A glutamate on one strand of the target, an acetyltransferase from Enterobacterales, stood out in a largely uncharged binding site. The binder was a nanobody, numbered here sequentially rather than by an antibody scheme. All structures and binding effects were computed, and only experiments could confirm them.

Target sequence: MSIIEIIKEFKLNPGLKSKLAVFFFRLATYHANSNIILYPFTLFFLLMHKIFNELIFGVEISYKAKIGNGFVIWHAYSVVISSRCSIGKNFHIRQCCTCGANRSLGAGVVRIGDNVSMGANSCILGDDIAIGNNVKLGAGVILMKDVPDDSIIIGHKPIIKNANGDIIS

Starting nanobody: QVQLQESGGGLVQAGGSLRLSCAASGSISSFLLMGWYRQAPGKQRELVAVINNVGTGYADSVKGRFTISRDNAKNTVYLQMDSLRPEDTAVYYCNALEVLFGTLSYWGQGTQVTVSS

The two are predicted to dock like this:
Amino acid sequence: MSIIEIIKEFKLNPGLKSKLAVFFFRLATYHANSNIILYPFTLFFLLMHKIFNELIFGVEISYKAKIGNGFVIWHAYSVVISSRCSIGKNFHIRQCCTCGANRSLGAGVVRIGDNVSMGANSCILGDDIAIGNNVKLGAGVILMKDVPDDSIIIGHKPIIKNANGDIIS
Amino acid sequence: QVQLQESGGGLVQAGGSLRLSCAASGSISSFLLMGWYRQAPGKQRELVAVINNVGTGYADSVKGRFTISRDNAKNTVYLQMDSLRPEDTAVYYCNALEVLFGTLSYWGQGTQVTVSS
Repeated sequence: MSIIEIIKEFKLNPGLKSKLAVFFFRLATYHANSNIILYPFTLFFLLMHKIFNELIFGVEISYKAKIGNGFVIWHAYSVVISSRCSIGKNFHIRQCCTCGANRSLGAGVVRIGDNVSMGANSCILGDDIAIGNNVKLGAGVILMKDVPDDSIIIGHKPIIKNANGDIIS
Repeated sequence: QVQLQESGGGLVQAGGSLRLSCAASGSISSFLLMGWYRQAPGKQRELVAVINNVGTGYADSVKGRFTISRDNAKNTVYLQMDSLRPEDTAVYYCNALEVLFGTLSYWGQGTQVTVSS
């Protein structure tokens, strides 16, 4: 991504923590193809990403993950995005989300289209799954299969019982 | 440094049930995600079920037969396996993901489940 696009993305993010999280991630992505002249500078960017994002904020986004422009993190805390994720433009993710395969899973790729949003505590997990464009995951949804464009995934509604055990929801 | 220990595996006839347990040496309420994986001989390790603080997820091959649950007071995650089939024969592993000073992934040693016809 160009520096101009990075600055535009920085302005899209809410609050200082999310702004820094996305900014350090984007600078760290330059290290993936660093040459001998740029290596000290891009290594510094990678170190800032690991110190602030991974160690301090609890935001572990692989610097090798492919995420399109317009990336927004709401409440930058406890976010995991693996290197096996390929994500389109305008991706929105909230706190306590996991996207991509576990570190010990196979070589599968998680493909995510444009304009996808992940609600708090939601997960996209599995090998070789495809998430379409304009998909919205509700809070707490654990998605482990392909989803077509324009889908809205909603979790189970709570069951509310009174003190006698009668359902009142 | 958290340790995970699986138990409850064994030999069972097809159609039977088993309950696997994964005891953690520390609080499980701080984990971002916990789950069960399995590996049959000659196959890759595959995701079976996952649980976080708000919901659960299952692989299609086990949906409706397996139930993942947790007991925070006992720091234990369970996998209730019903209507077992010979193809469920595998070593079952517990996994936990924690985001504290970086991302930490913990694995148990595994427990063998063998389903005979």

That glutamate, Glu60, met the binder's CDR3 loop, while CDR2 and the framework lay against the target's Leu125, Ile142 and Met144. Each step tested one swap on the current lead, the best design up to that point.

Applied to the starting design, threonine 103 to leucine in CDR3 was predicted to disfavor binding strongly. Thr103 had packed against the target's Glu60 and hydrogen-bonded to it through both backbone and side chain. Leucine has no hydroxyl to offer, but the variant had no reliable pose, so the cause remained uncertain.

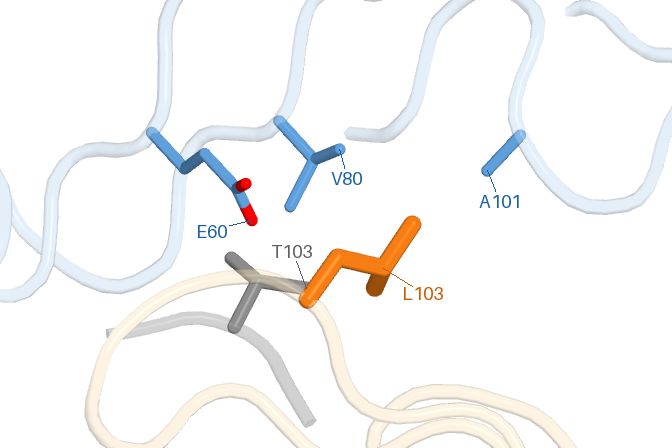
Threonine 103 to leucine near the target's Glu60, Val80 and Ala101, with the old side chain gray, the new one orange and target residues blue. Only one of the repeated predictions is pictured each time, with dashes for its possible hydrogen bonds; a bond that most other predictions lack is treated as absent in the text.

Carrying valine 54 to serine in CDR2, the binder formed a far weaker predicted interaction than the current lead. Val54 had rested on the target's Asn121 and Gly140. The variant could not be placed with confidence, perhaps because a small polar side chain gave up that close fit.

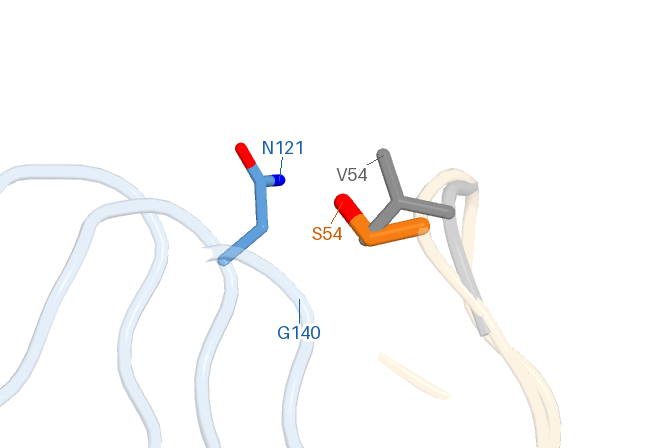
Valine 54 to serine, laid onto the earlier pose, beside the target's Asn121 and Gly140.

The binder was next altered by asparagine 53 to glutamine, and its modelled grip tightened. This CDR2 asparagine had made no steady contact, whereas glutamine, one carbon longer, just reached the target's Asn121. The extra reach may have helped, though the contact was faint. This variant became the current lead.

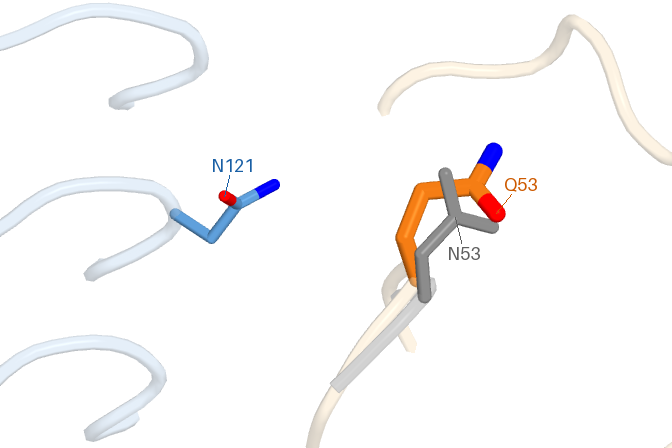
Asparagine 53 to glutamine beside the target's Asn121.

Glycine 57 to tryptophan in CDR2 was expected to weaken binding greatly. Gly57 had only grazed the target's Ile142 and Met144, and no dependable pose emerged with tryptophan. Those hydrophobic neighbors might seem inviting, but the large ring probably lacked room, or the loop needed glycine's flexibility.

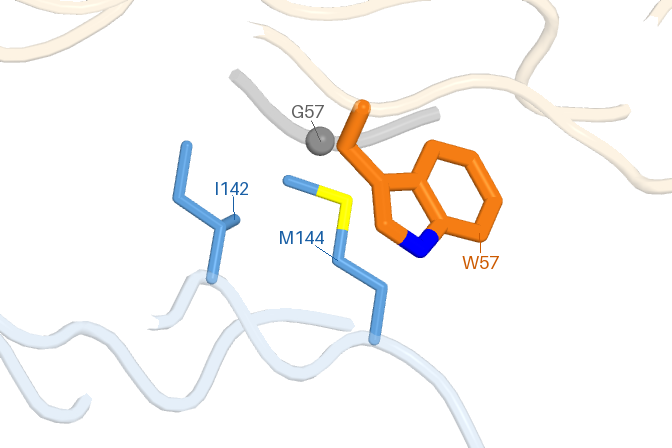
Glycine 57 to tryptophan near the target's Ile142 and Met144.

With valine 99 to alanine in CDR3, the complex was predicted to form less readily. Valine had packed against the target's Gly58, while alanine merely brushed Gly58, Ser78 and Val80. The binder's Trp107 gained contact with the target's Leu105, but this apparently did not make up for the looser fit.

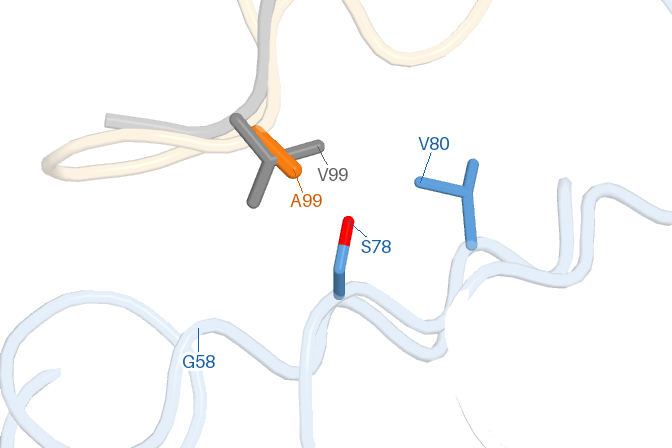
Valine 99 to alanine near the target's Gly58, Ser78 and Val80.

Applied to the current lead, valine 99 to tryptophan heavily disfavored binding in the model. Valine's contact with the target's Gly58 gave way to an uncertain pose. Since shrinking this residue had also hurt, the space seemed to suit something of valine's size.

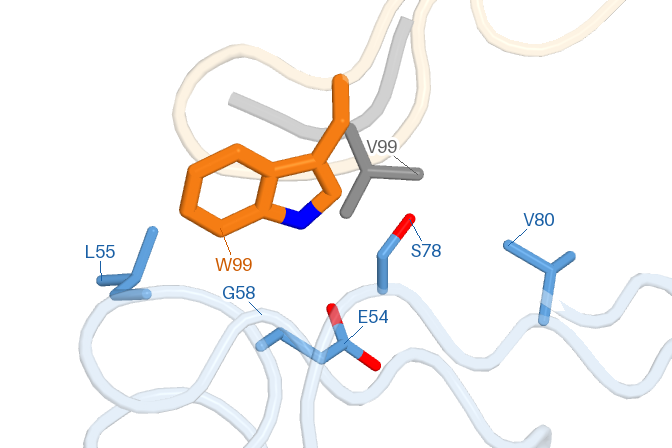
Valine 99 to tryptophan among the target's Glu54, Leu55, Gly58, Ser78 and Val80.

Carrying asparagine 52 to tyrosine, the binder had a much weaker computed interaction. In CDR2, Asn52 had hydrogen-bonded to the backbone of the target's Asn121 and packed on Ile142. The variant found no convincing pose, plausibly because a long aromatic side chain could not reproduce a short amide's bonding geometry.

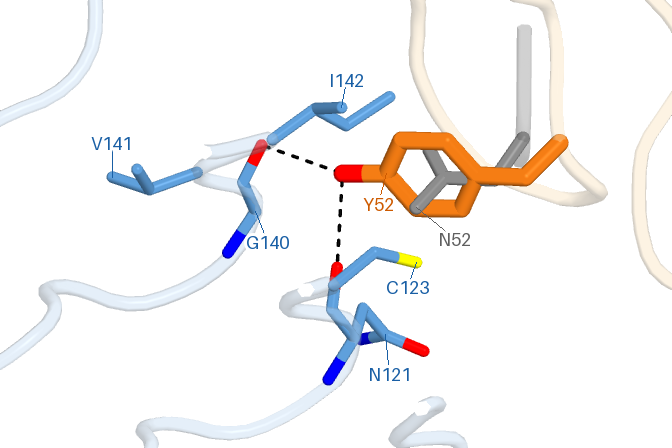
Asparagine 52 to tyrosine near the target's Asn121, Cys123, Gly140 and Ile142.

Altering the binder by valine 50 to phenylalanine loosened its predicted grip sharply. This CDR2 valine had sat against the target's Leu125 and Ile142. Phenylalanine kept the hydrophobic character but gave no trustworthy pose, suggesting that the patch was already filled.

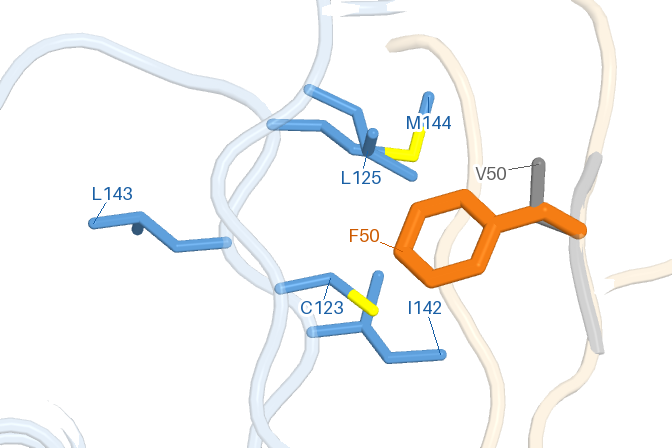
Valine 50 to phenylalanine, laid onto the earlier pose, near the target's Leu125, Ile142 and Met144.

Serine 105 to asparagine in CDR3 was expected to strengthen binding. Both side chains only skimmed the target's Asn102, so the contacts did not explain the gain. The swap joined Gln53 in the current lead.

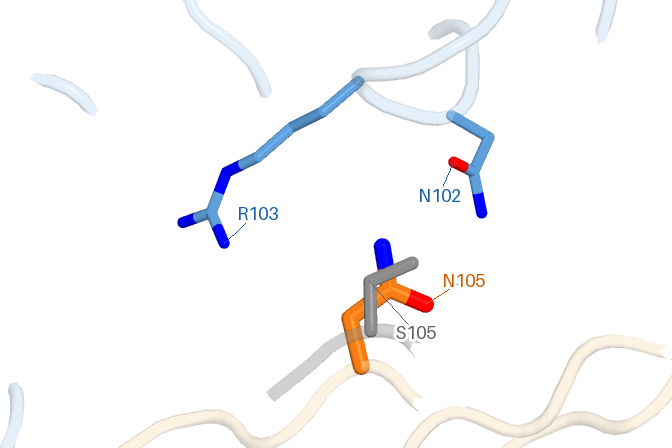
Serine 105 to asparagine near the target's Asn102 and Arg103.

After leucine 97 to phenylalanine in CDR3, the modelled complex formed less readily. Leucine had lightly touched the target's Val80 and Thr98, whereas phenylalanine pressed on Val80. Closer contact was therefore no guarantee of improvement, and the rigid ring may have crowded the loop.

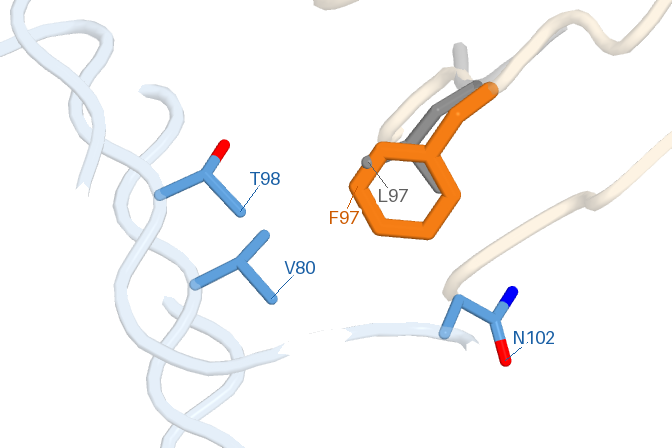
Leucine 97 to phenylalanine near the target's Val80, Thr98 and Asn102.

Applied to the current lead, tyrosine 58 to isoleucine in CDR2 was roughly neutral for predicted binding. Either residue made only glancing contact with the target's Met144, which may explain the tolerance. The binder's Tyr37 lost its packing on the target's Leu105, and the swap was not kept.

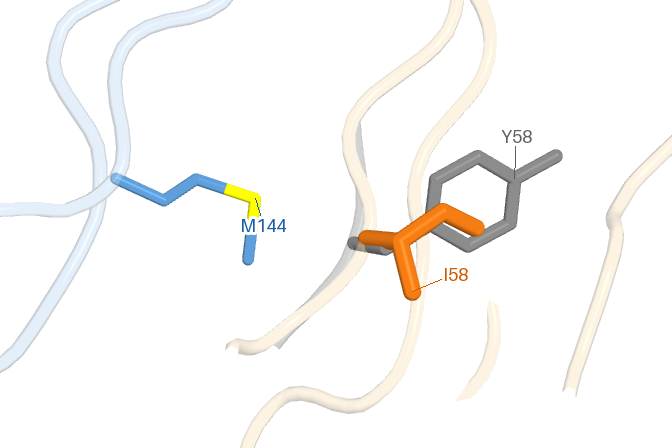
Tyrosine 58 to isoleucine beside the target's Met144.

Carrying threonine 103 to leucine, now alongside Gln53 and Asn105, the binder formed a stronger predicted interaction than the current lead. Leucine gave up threonine's side-chain hydrogen bond to the target's Glu60, but bonded to it through the backbone and packed on both Glu60 and Val80. The binder's Val99 also gained contact with Glu60, while its Asn52 lost packing on Ile142 and its Gly102 lost a backbone hydrogen bond to Glu54.

The added hydrophobic contact plausibly outweighed these losses, and the swap was kept. The same swap had fared very badly in the starting design, so its value apparently depended on one or both of the swaps adopted since.

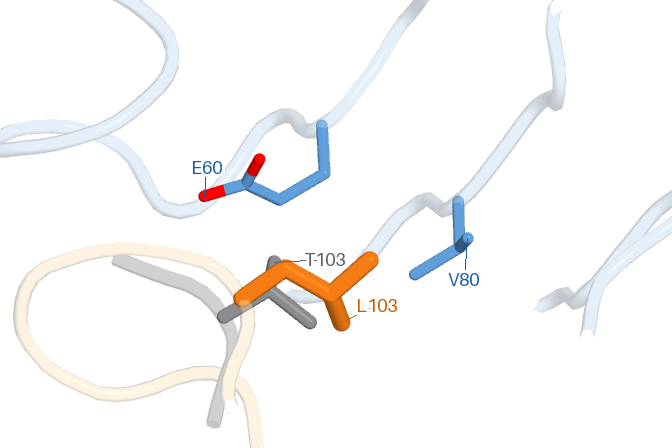
Threonine 103 to leucine beside the target's Glu60 and Val80.

The binder was then altered by alanine 59 to phenylalanine in CDR2, and its computed grip stayed about the same. Like alanine, the ring scarcely met the target's Met144. The binder's Gly102 regained its backbone bond to Glu54 without evident benefit, and alanine stayed.

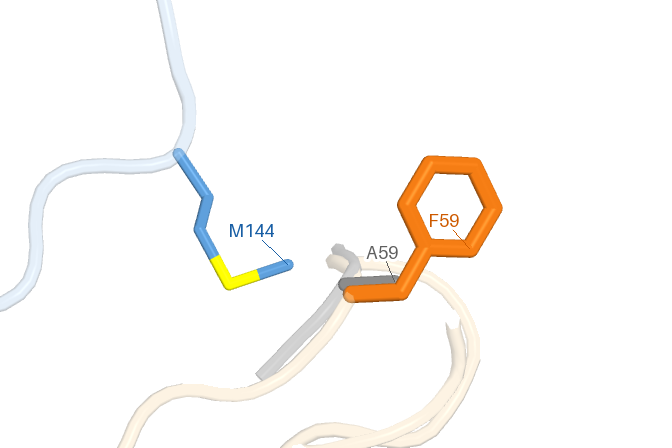
Alanine 59 to phenylalanine beside the target's Met144.

Valine 99 to leucine was expected to weaken binding. Both residues packed on the target's Gly58, Glu60 and Ser78, but the binder's Leu32 lost its contact with the target's Cys96. Even one extra carbon may have nudged the neighboring loop, consistent with a space fitted to valine.

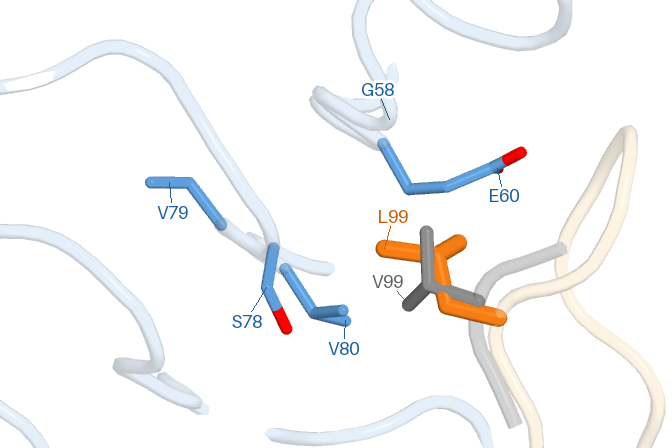
Valine 99 to leucine near the target's Gly58, Glu60, Ser78 and Val80.

With valine 54 to tryptophan, the complex was predicted to form far less readily. No credible pose replaced valine's packing on the target's Asn121 and Gly140. Taken with the serine result, this suggested a need for a compact nonpolar side chain.

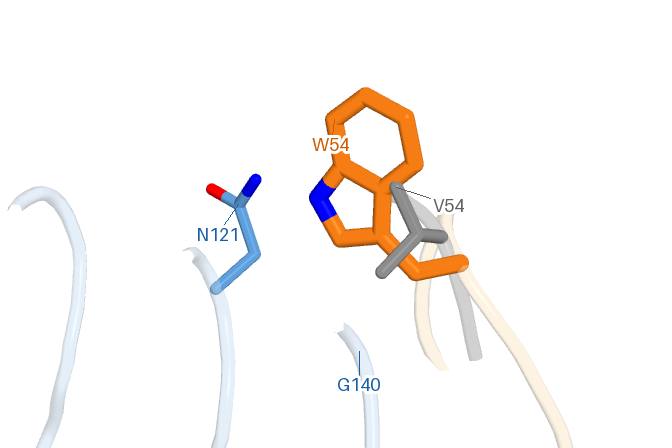
Valine 54 to tryptophan beside the target's Asn121 and Gly140.

Applied to the current lead, phenylalanine 101 to aspartate in CDR3 strongly disfavored modelled binding. Phe101 had only brushed the target's helical Glu54 and Leu55, yet the variant's placement was unreliable. A negative charge near Glu54 may have been repelled, or the ring may have supported the loop's shape.

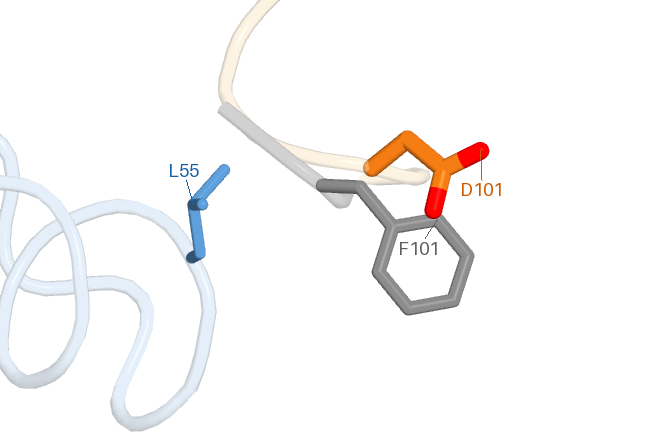
Phenylalanine 101 to aspartate, laid onto the earlier pose, near the target's Leu55.

Carrying alanine 59 to arginine, the binder formed a stronger predicted interaction than the current lead. Arginine kept alanine's faint contact with the target's Met144 and also just reached Asp127. Since phenylalanine had made little difference here, charge attraction was a likelier reason than bulk, although no salt bridge appeared. The swap was kept.

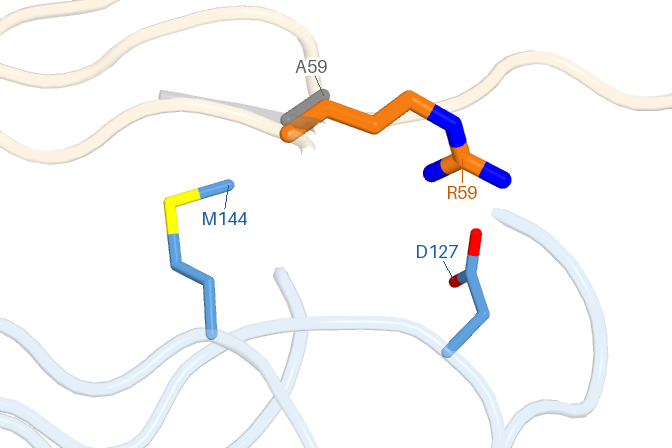
Alanine 59 to arginine near the target's Asp127 and Met144.

This design was the best overall, combining Gln53, Arg59, Leu103 and Asn105. Its predicted binding was far better than the starting design's, though the modelled interface was only moderately certain.

Final nanobody: QVQLQESGGGLVQAGGSLRLSCAASGSISSFLLMGWYRQAPGKQRELVAVINQVGTGYRDSVKGRFTISRDNAKNTVYLQMDSLRPEDTAVYYCNALEVLFGLLNYWGQGTQVTVSS

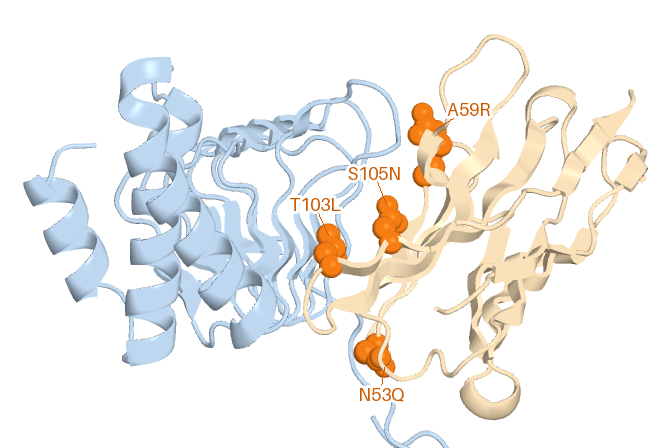
The final complex, with the target pale blue, the binder pale orange and side chains that differ from the start as orange spheres.

For this target, the predictions favored compact nonpolar residues at the center of the interface: the binder's Val50 on Leu125 and Ile142, Val54 on Asn121 and Gly140, and Val99 on Gly58 and Ser78. They also favored a short amide at binder position 52, bonded to the target's Asn121 backbone. Leucine at 103 suited Glu60 and Val80, but only with Gln53 and Asn105 already present. Around these, the binder's Leu32, Leu33 and Leu47 added hydrophobic packing, its Tyr37 and Arg45 rested on the target's Leu105, and its Asp60 formed a salt bridge with Lys145.

At the edges, the predictions favored polar amides at binder positions 53 and 105 and a positive side chain at 59, near the target's Asp127. They argued against new aromatic bulk at 50, 52, 54, 57, 97 and 99, against serine at 54 or any tested departure from valine at 99, and against replacing Phe101 with an acidic residue near the target's Glu54.